Client: The target is a putative gamma-glutamylcyclotransferase from Christiangramia, possibly a single domain of it.

Target sequence: MENLFVYGTLRDEKIRQNIFGRRIKGREDLLAGYEKYSIRIPDNSSGNFYPAIRPSKKEKSTVKGMVLRLKEEELSMADSYEGNSYFREKLKLQSGIIAWAYIGKK

Starting nanobody, numbered sequentially along the chain: QVKLQESGGGLVQPGGSLRLSCASSVPNSEFISFGWYRQAPGKQRELVAGIFFDGLTGYADSVKGRFTISRDDAKNTVFLQMNSLTTEDTAVYYCNAGDLRGRGTRDYWGQGTQVTVSS

The two are predicted to dock like this:
């Protein structure tokens, strides 16, 4: 089992059910020291703006999200879904949970 | 059938403002995101602004600080407030909405509304 902190599309239960083929409930949490911003991802149409996170210079900056508990194969499904505009790192959340998070490459 | 209908285009002088509206035939909650695109004569269509279902917005560099995308989910409507318009903003503006089944695996387009900035 792996922890994944999500702050964008995977916060939506319908999207999780479509991607993983099961209901996955999340636990709300905060990531300190990061800020949310938008990136453009060329997808199957003209693309759109999607959320990403990056380290923030503001000491009190936090990102609201939720923690999903995933099987290793489900984490691979998340990697395929998020695509090559992100990479992931393990980060410590305000709750103390260590979780993967997708970081914007740009 | 999902339908998006733009309105609010027209002729405006440089420095003026317009507010575009996009009405959805279904609840806004059916979509992961909305975007405004524009296409000027002889140019490729470009993404101007986007709004994510959690309220996050993004803008093209050419419109940052002048344009604001917003949504009113009670009215199934998305807006583009365009201020400080220049002739470079002349284009047909299109509303786009992304399907909840992942990142734009299916999206919907309006028919477009003409914006003309001319003295």
């Amino acid at each position: 089992m792996e922890n994944l902190f999500v702050y964008g599309t995977l916060r939506d239960e319908k999207i999780r059910q479509n991607i993983f083929g099961r209901r996955i409930k999340g636990r709300e949490d905060l990531l300190a020291g990061y800020e949310k911003y938008s990136i453009r991802i060329p997808d199957n149409s003209s693309g759109n703006f999607y959320p990403a996170i990056r380290p923030s210079k503001k000491e009190k900056s936090t990102v609201k999200g939720m923690v999903l508990r995933l099987k290793e194969e489900e984490l691979s499904m998340a990697d395929s879904y998020e695509g090559n505009s992100y990479f992931r790192e393990k980060l410590k959340l305000q709750s103390g949970i260590i979780a993967w998070a997708y970081i914007g490459k740009k | 059938q999902v339908k998006l209908q733009e309105s609010g285009g027209g002729l405006v002088q440089p420095g003026g403002s317009l507010r575009l509206s996009c009405a959805s035939s279904v609840p806004n909650s059916e979509f992961i995101s909305f975007g405004w695109y524009r296409q000027a004569p002889g140019k490729q269509r470009e993404l101007v602004a986007g709004i994510f279902f959690d309220g996050l917005t993004g803008y093209a560099d050419s419109v940052k600080g002048r344009f604001t995308i917003s949504r009113d989910d009670a009215k199934n409507t998305v807006f583009l407030q365009m201020n400080s318009l220049t002739t470079e903003d002349t284009a047909v503006y299109y509303c786009n909405a992304g399907d909840l089944r992942g990142r734009g695996t299916r999206d919907y387009w309006g028919q477009g509304t003409q914006v003309t900035v001319s003295s």

Consultant: All the structures and outcomes here are computed, and none is measured in an experiment.

Client: The first trial is F52E, in the nanobody's CDR2. How does it fare?

Consultant: It is strongly disfavored by the calculation. Phe52 rests against the target's Gly8, Thr9, Tyr50 and Pro51, and with glutamate the binder has no reliable placement. A charge is probably a poor substitute for a ring on this uncharged patch.

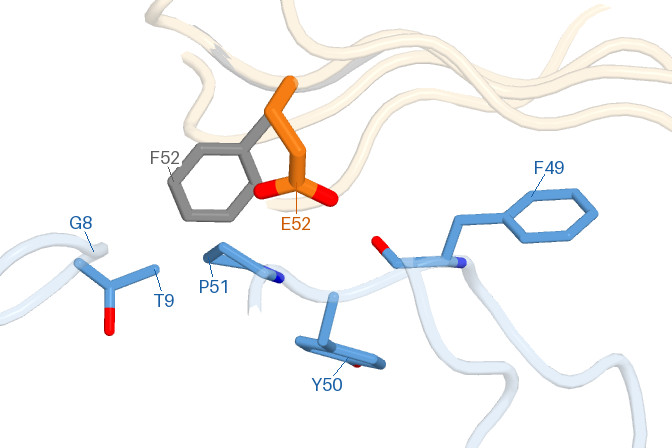
F52E beside target Gly8, Thr9, Tyr50 and Pro51, with the old side chain gray, the new one orange and target residues blue. These views use one predicted model apiece and draw its polar contacts as dashes; the text follows the consensus of the predictions, so the two can differ.

Client: What about G58N, also in CDR2?

Consultant: The modelled interaction gets much weaker. Gly58 only grazes the target's Ser38 and Phe49, yet asparagine leaves the docking uncertain. The site may suit a residue with no side chain, or need glycine's backbone freedom.

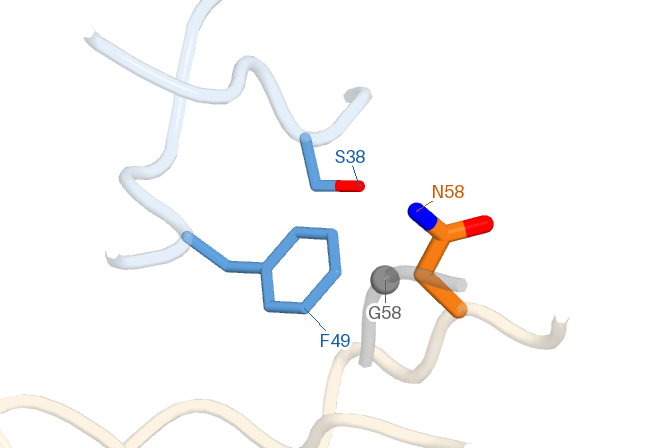
G58N near target Ser38 and Phe49.

Client: Next come D54S in CDR2 and L100I in CDR3.

Consultant: The calculation heavily disfavors the pair. Asp54 forms a salt bridge with the target's Lys36, while Leu100 just brushes its Asp12, Lys14 and Ile15. No dependable complex emerges. Losing the charge pair is a plausible cause, though the swaps cannot be separated.

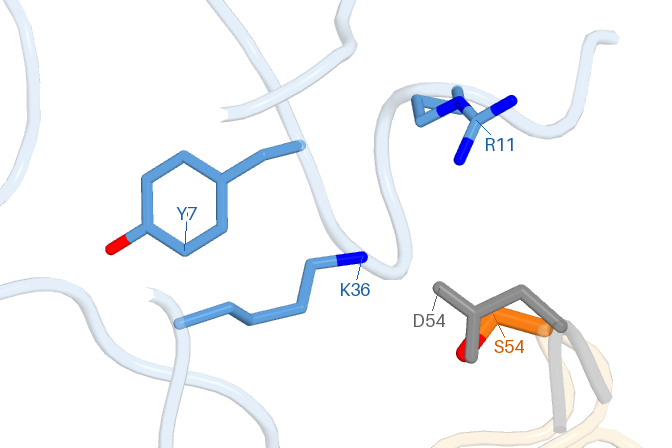
D54S laid onto the earlier pose, with target Tyr7, Arg11 and Lys36.

Client: And F52D with T57S, both in CDR2?

Consultant: The modelled interaction weakens. Ser57 keeps threonine's hydrogen bond to the target's Ser38, as it comes from the binder's backbone. Asp52, however, retains only a faint touch on target Pro51. The binder's Phe53 now meets target Gly8, but its Arg103 loses a hydrogen bond to the target's Glu82 backbone. The missing ring is the likelier culprit.

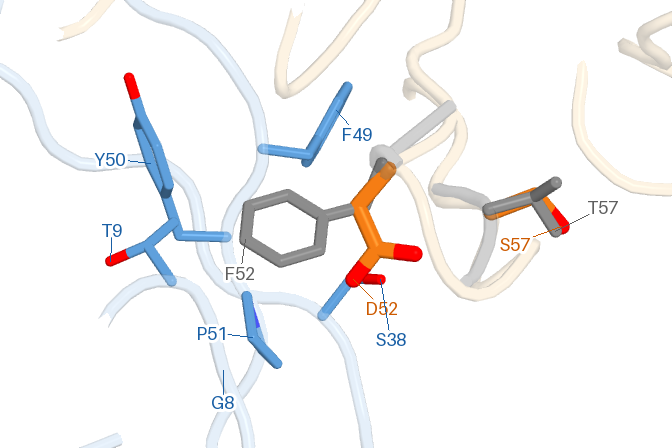
F52D and T57S with target Gly8, Thr9, Ser38, Tyr50 and Pro51.

Client: What if the neighboring phenylalanines change together, F52L and F53L?

Consultant: That is disfavored by the calculation. Leu52 holds the target's Tyr50 and Pro51 but loses Gly8 and Thr9, which Phe53 also skims; Leu53 skims target Asp12 instead. A new salt bridge from binder Glu30 to target Lys14 comes with lost hydrogen bonds from binder Ser33 and Arg103. Greasy side chains alone seem insufficient here.

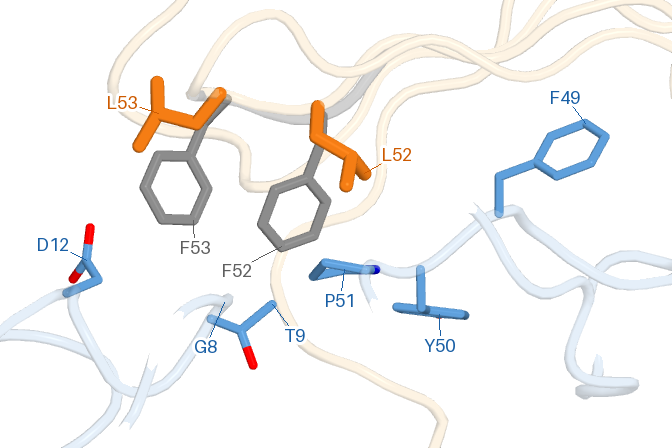
F52L and F53L with target Gly8, Thr9, Asp12, Tyr50 and Pro51.

Client: How does L56W do, further along CDR2?

Consultant: It gives a weaker modelled interaction. Leu56 lies across the target's Lys36, Tyr37, Ser38 and Pro51, whereas tryptophan keeps only Lys36 and Pro51. Despite new packing elsewhere, the binder's Asp54 salt bridge and Thr57 hydrogen bond disappear, suggesting that the bulky ring pushes CDR2 off this target strand.

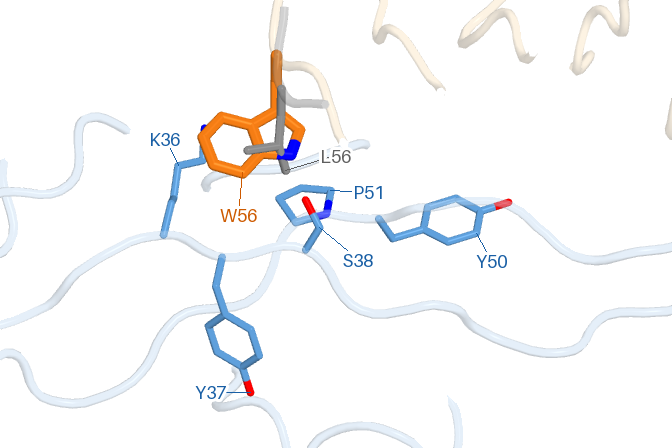
L56W with target Lys36, Tyr37, Ser38 and Pro51.

Client: The next trial pairs I32P in CDR1 with T57K in CDR2.

Consultant: This is favored by the calculation and becomes the incumbent. Both positions actually lose contact: Pro32 gives up isoleucine's packing against target Thr9 and only grazes Asp12, while Lys57 loses the hydrogen bond to target Ser38.

The pose shifts, however. The binder's Arg101 takes over from Arg103 against the target's Tyr50 and Glu82 backbone, and binder Leu100 settles against target Ile15. That reseating of CDR3 may explain the gain, though this trial cannot credit either swap alone.

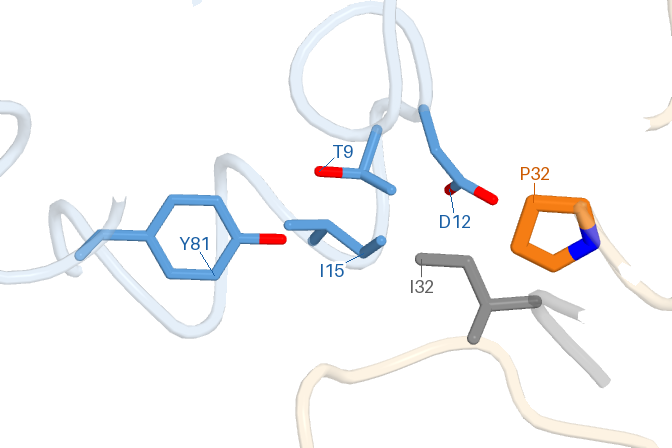
I32P with target Thr9, Asp12, Ile15 and Tyr81.

Client: With those carried forward, what does F52T do?

Consultant: The modelled interaction becomes far weaker. In the incumbent, Phe52 covers the target's Gly8, Thr9 and Pro51; threonine meets Tyr50 and Pro51. The binder's Phe53 moves onto the vacated residues, while its framework Tyr37 loses packing with target Ser46. A small side chain apparently cannot replace the ring, even with a neighbor's help.

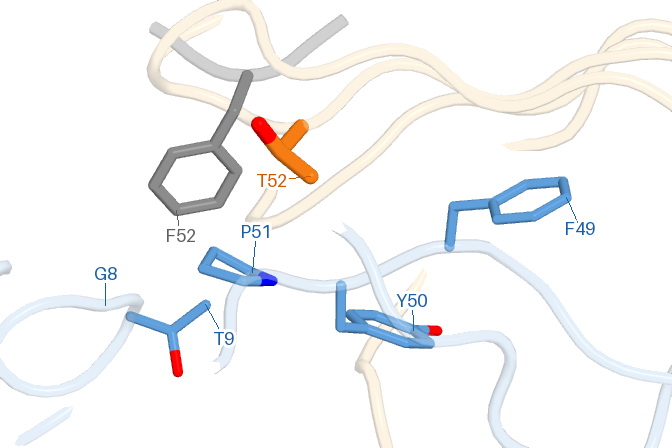
F52T with target Gly8, Thr9, Tyr50 and Pro51.

Client: What about R101E and R106Y, both in CDR3?

Consultant: Together they are disfavored by the calculation. Arg101 makes salt bridges to the target's Asp43 and Glu82. Glutamate finds hydrogen bonds to target Thr9 and Tyr81, but forfeits those bridges and puts a like charge near Glu82. Tyr106 reaches the target's Asp12, Lys14 and Ile15, where arginine has no steady contact. The charge reversal is the more probable liability.

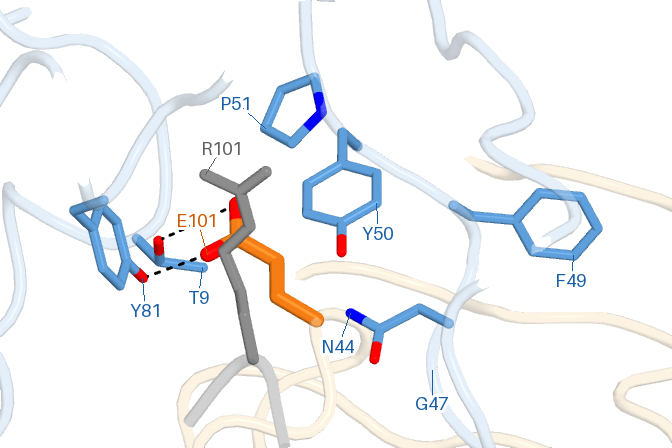
R101E with target Thr9, Tyr50, Pro51 and Tyr81.

Client: And two tyrosines, F52Y and L100Y?

Consultant: The calculation disfavors them by a wide margin. Tyr52 preserves phenylalanine's contacts and adds a hydrogen bond to the target's Thr9 backbone. Tyr100 abandons leucine's place against target Ile15 and Asn18, making only glancing contact elsewhere. That loss may matter, but the contacts do not fully explain so large a drop.

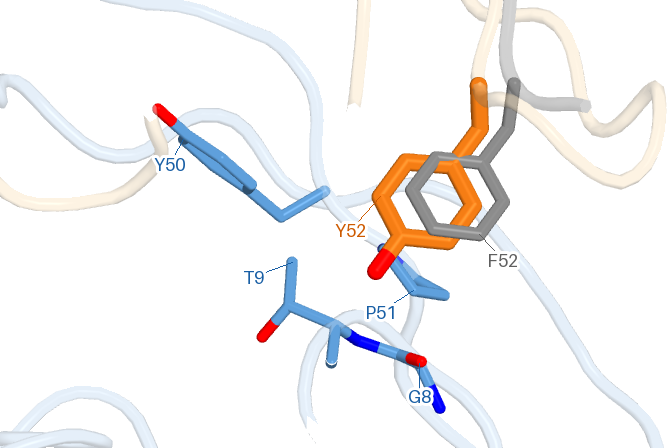
F52Y with target Gly8, Thr9, Tyr50 and Pro51.

Client: Next is S33K in CDR1, together with F52L.

Consultant: The modelled interaction gets weaker. Where serine just brushes target Asn48, Lys33 packs against it, bridges to Asp43 and hydrogen-bonds to Ser45. But the pose shifts, Leu52 holds only target Tyr50, and the binder's Asp54 loses its salt bridge with target Lys36. The new polar contacts seem not to repay the disturbance to CDR2.

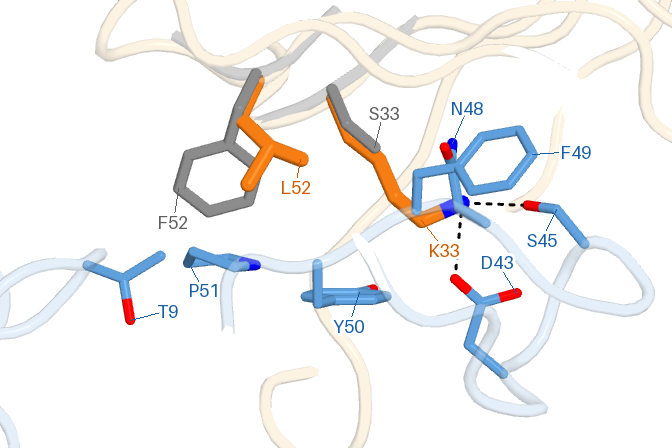
F52L and S33K with target Thr9, Asp43, Ser45, Asn48 and Tyr50, the old binder laid onto the new pose.

Client: How do G58Y and Y59L fare in CDR2?

Consultant: They are disfavored by the calculation. Tyr58 lies against the target's Ser38, Arg40 and Phe49, making more contact than glycine, while Leu59 loses tyrosine's light touch on Phe49. The contacts do not account for the result; an unseen cost to the binder's own shape is possible.

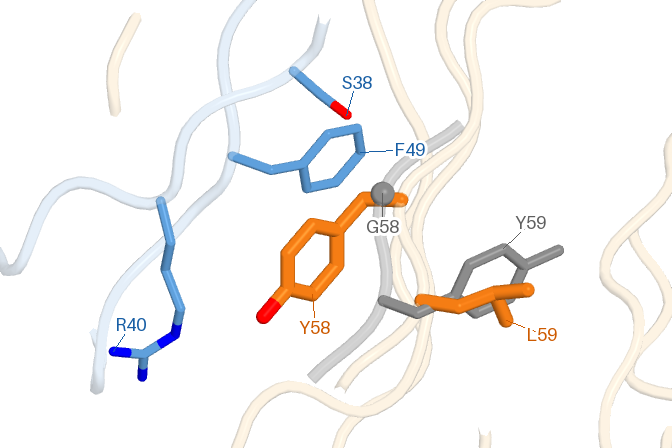
G58Y and Y59L with target Ser38, Arg40 and Phe49.

Client: What happens with F52S and L100M?

Consultant: The modelled interaction is much weaker, and the binder's position becomes uncertain. Serine removes the ring over target Thr9 and Pro51, while the more flexible methionine replaces the leucine beside target Ile15 and Asn18. Given the earlier single swaps at position 52, serine alone could be responsible.

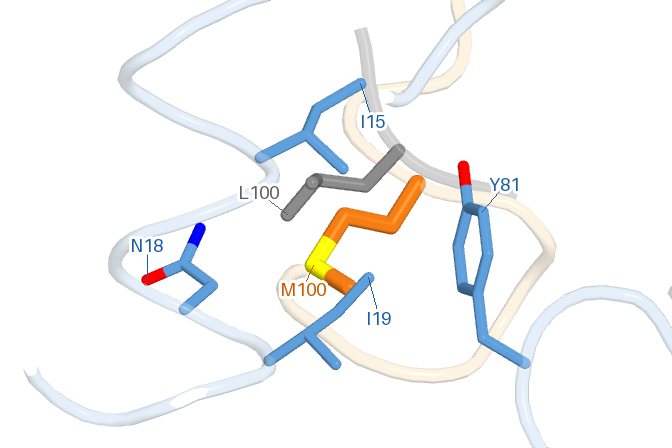
L100M with target Ile15, Asn18, Ile19 and Tyr81.

Client: And F53I with G58D?

Consultant: These are sharply disfavored by the calculation, with no trustworthy docking. The incumbent's Phe53 leans on target Arg11, a partner well suited to an aromatic face, and Gly58 sits near target Ser38 and Phe49. Either swap could hurt, although every design replacing that glycine has fared worse.

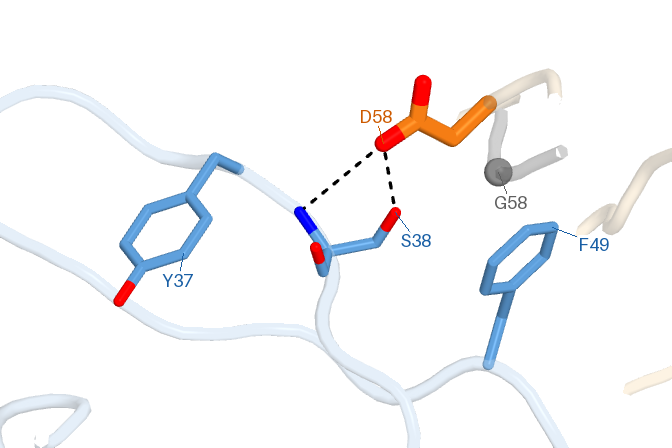
G58D with target Tyr37, Ser38 and Phe49.

Client: What does P32I do, restoring the original CDR1 residue?

Consultant: It weakens the modelled interaction. Isoleucine contacts the target's Thr9, Asp12 and Ile15, while proline only skims Asp12. Yet the pose shifts, and the binder's Arg101 loses target Tyr50 and its bonds to Glu82. Since Lys57 stays, this isolates a benefit from proline, probably in permitting a pose that suits CDR3.

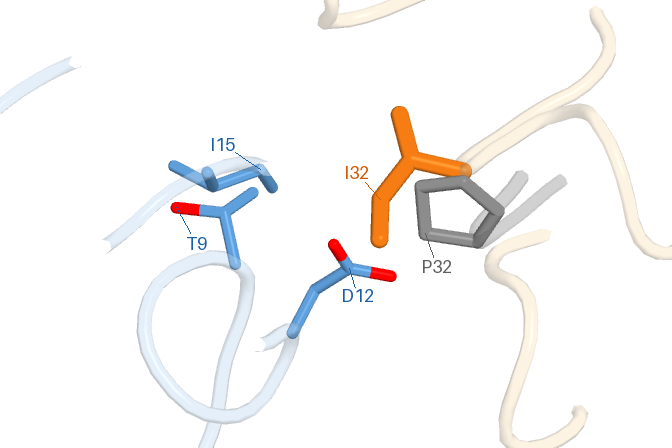
P32I with target Thr9, Asp12 and Ile15.

Client: What about two serines, D54S and L100S?

Consultant: The calculation strongly disfavors them and finds no convincing placement. Serine can supply neither Asp54's charge for target Lys36 nor Leu100's nonpolar surface for target Ile15. Both trials containing D54S fare badly, but both also change position 100, so the blame remains unassigned.

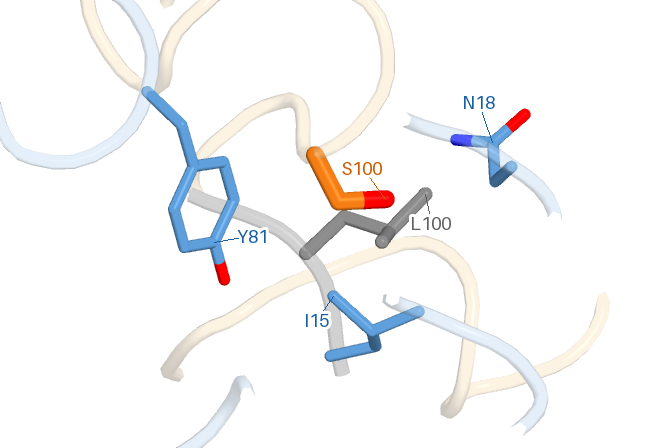
L100S with target Ile15, Asn18 and Tyr81.

Client: How about F52L with R103G in CDR3?

Consultant: The modelled interaction gets far weaker, and no pose is reliable. Besides losing the Phe52 ring, the binder loses the long Arg103 side chain lying against target Ile19 and Tyr81. Glycine may also loosen CDR3, though its share of the damage is unknown.

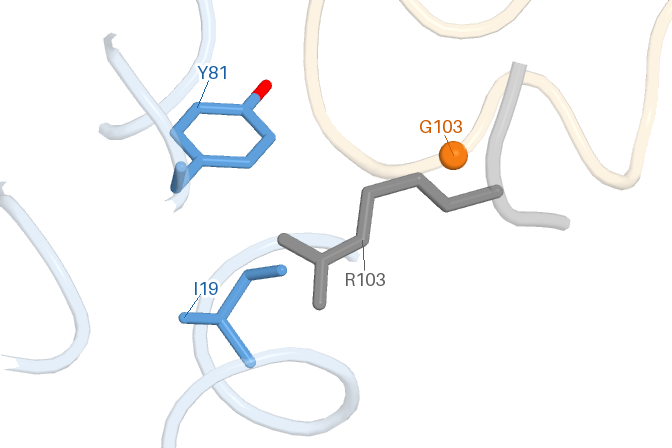
R103G laid onto the earlier pose, with target Ile19 and Tyr81.

Client: And R106Y by itself?

Consultant: The modelled interaction gets stronger, making this the incumbent. Arginine has no lasting target contact, whereas tyrosine hydrogen-bonds to the target's Asp12 and lies against Lys14 and Ile15. A ring with a polar tip plausibly suits that mixed surface. Binder Asp99 gains hydrogen bonds to target Tyr50 and Tyr81 and meets Ile15, which binder Leu100 releases. This also points to R101E as the problem in the earlier pairing.

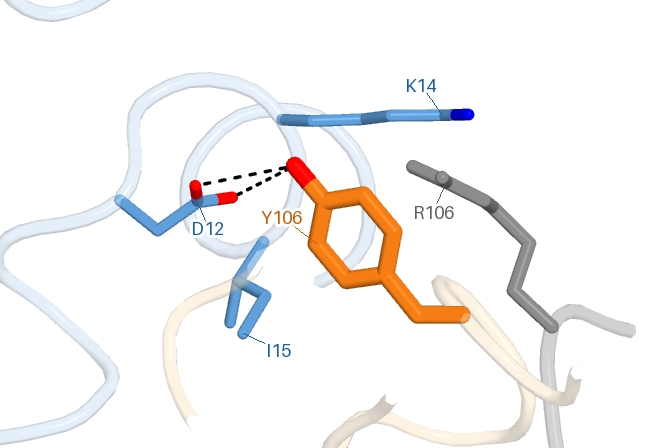
R106Y with target Asp12, Lys14 and Ile15.

Client: Which design is best overall?

Consultant: The one carrying I32P, T57K and R106Y. The calculation favors it greatly over the start, with moderate confidence in its predicted interface.

Final sequence: QVKLQESGGGLVQPGGSLRLSCASSVPNSEFPSFGWYRQAPGKQRELVAGIFFDGLKGYADSVKGRFTISRDDAKNTVFLQMNSLTTEDTAVYYCNAGDLRGRGTYDYWGQGTQVTVSS

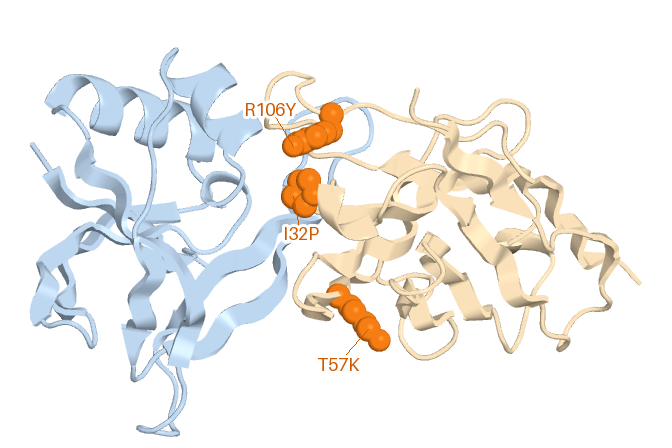
The final complex, with the target pale blue, the binder pale orange and side chains that differ from the start as orange spheres.

Client: What does this target want from a binder?

Consultant: In CDR2, the predictions favor Phe52 over the target's Thr9 and Pro51, a moderately sized Leu56 along its Tyr37 and Ser38, and Gly58. Binder Phe53 against target Arg11 and the acidic Asp54 opposite target Lys36 look worth keeping, although neither is changed alone.

In CDR3, they favor a positive Arg101 facing target Glu82 and an aromatic, hydrogen-bonding Tyr106 on the target's Asp12, Lys14 and Ile15. Binder Asp99 accepts hydrogen bonds from target Tyr50 and Tyr81, and binder Arg103 covers target Ile19. Pro32 in CDR1 appears to support this pose, while framework Tyr37, Arg45 and Leu47 hold the target's stretch from Ser46 to Phe49.

The predictions argue against small or acidic residues at binder position 52, tryptophan at 56, replacing Gly58, and a negative charge at 101. Added contact is not favored when it displaces the interactions that seat CDR2 and CDR3.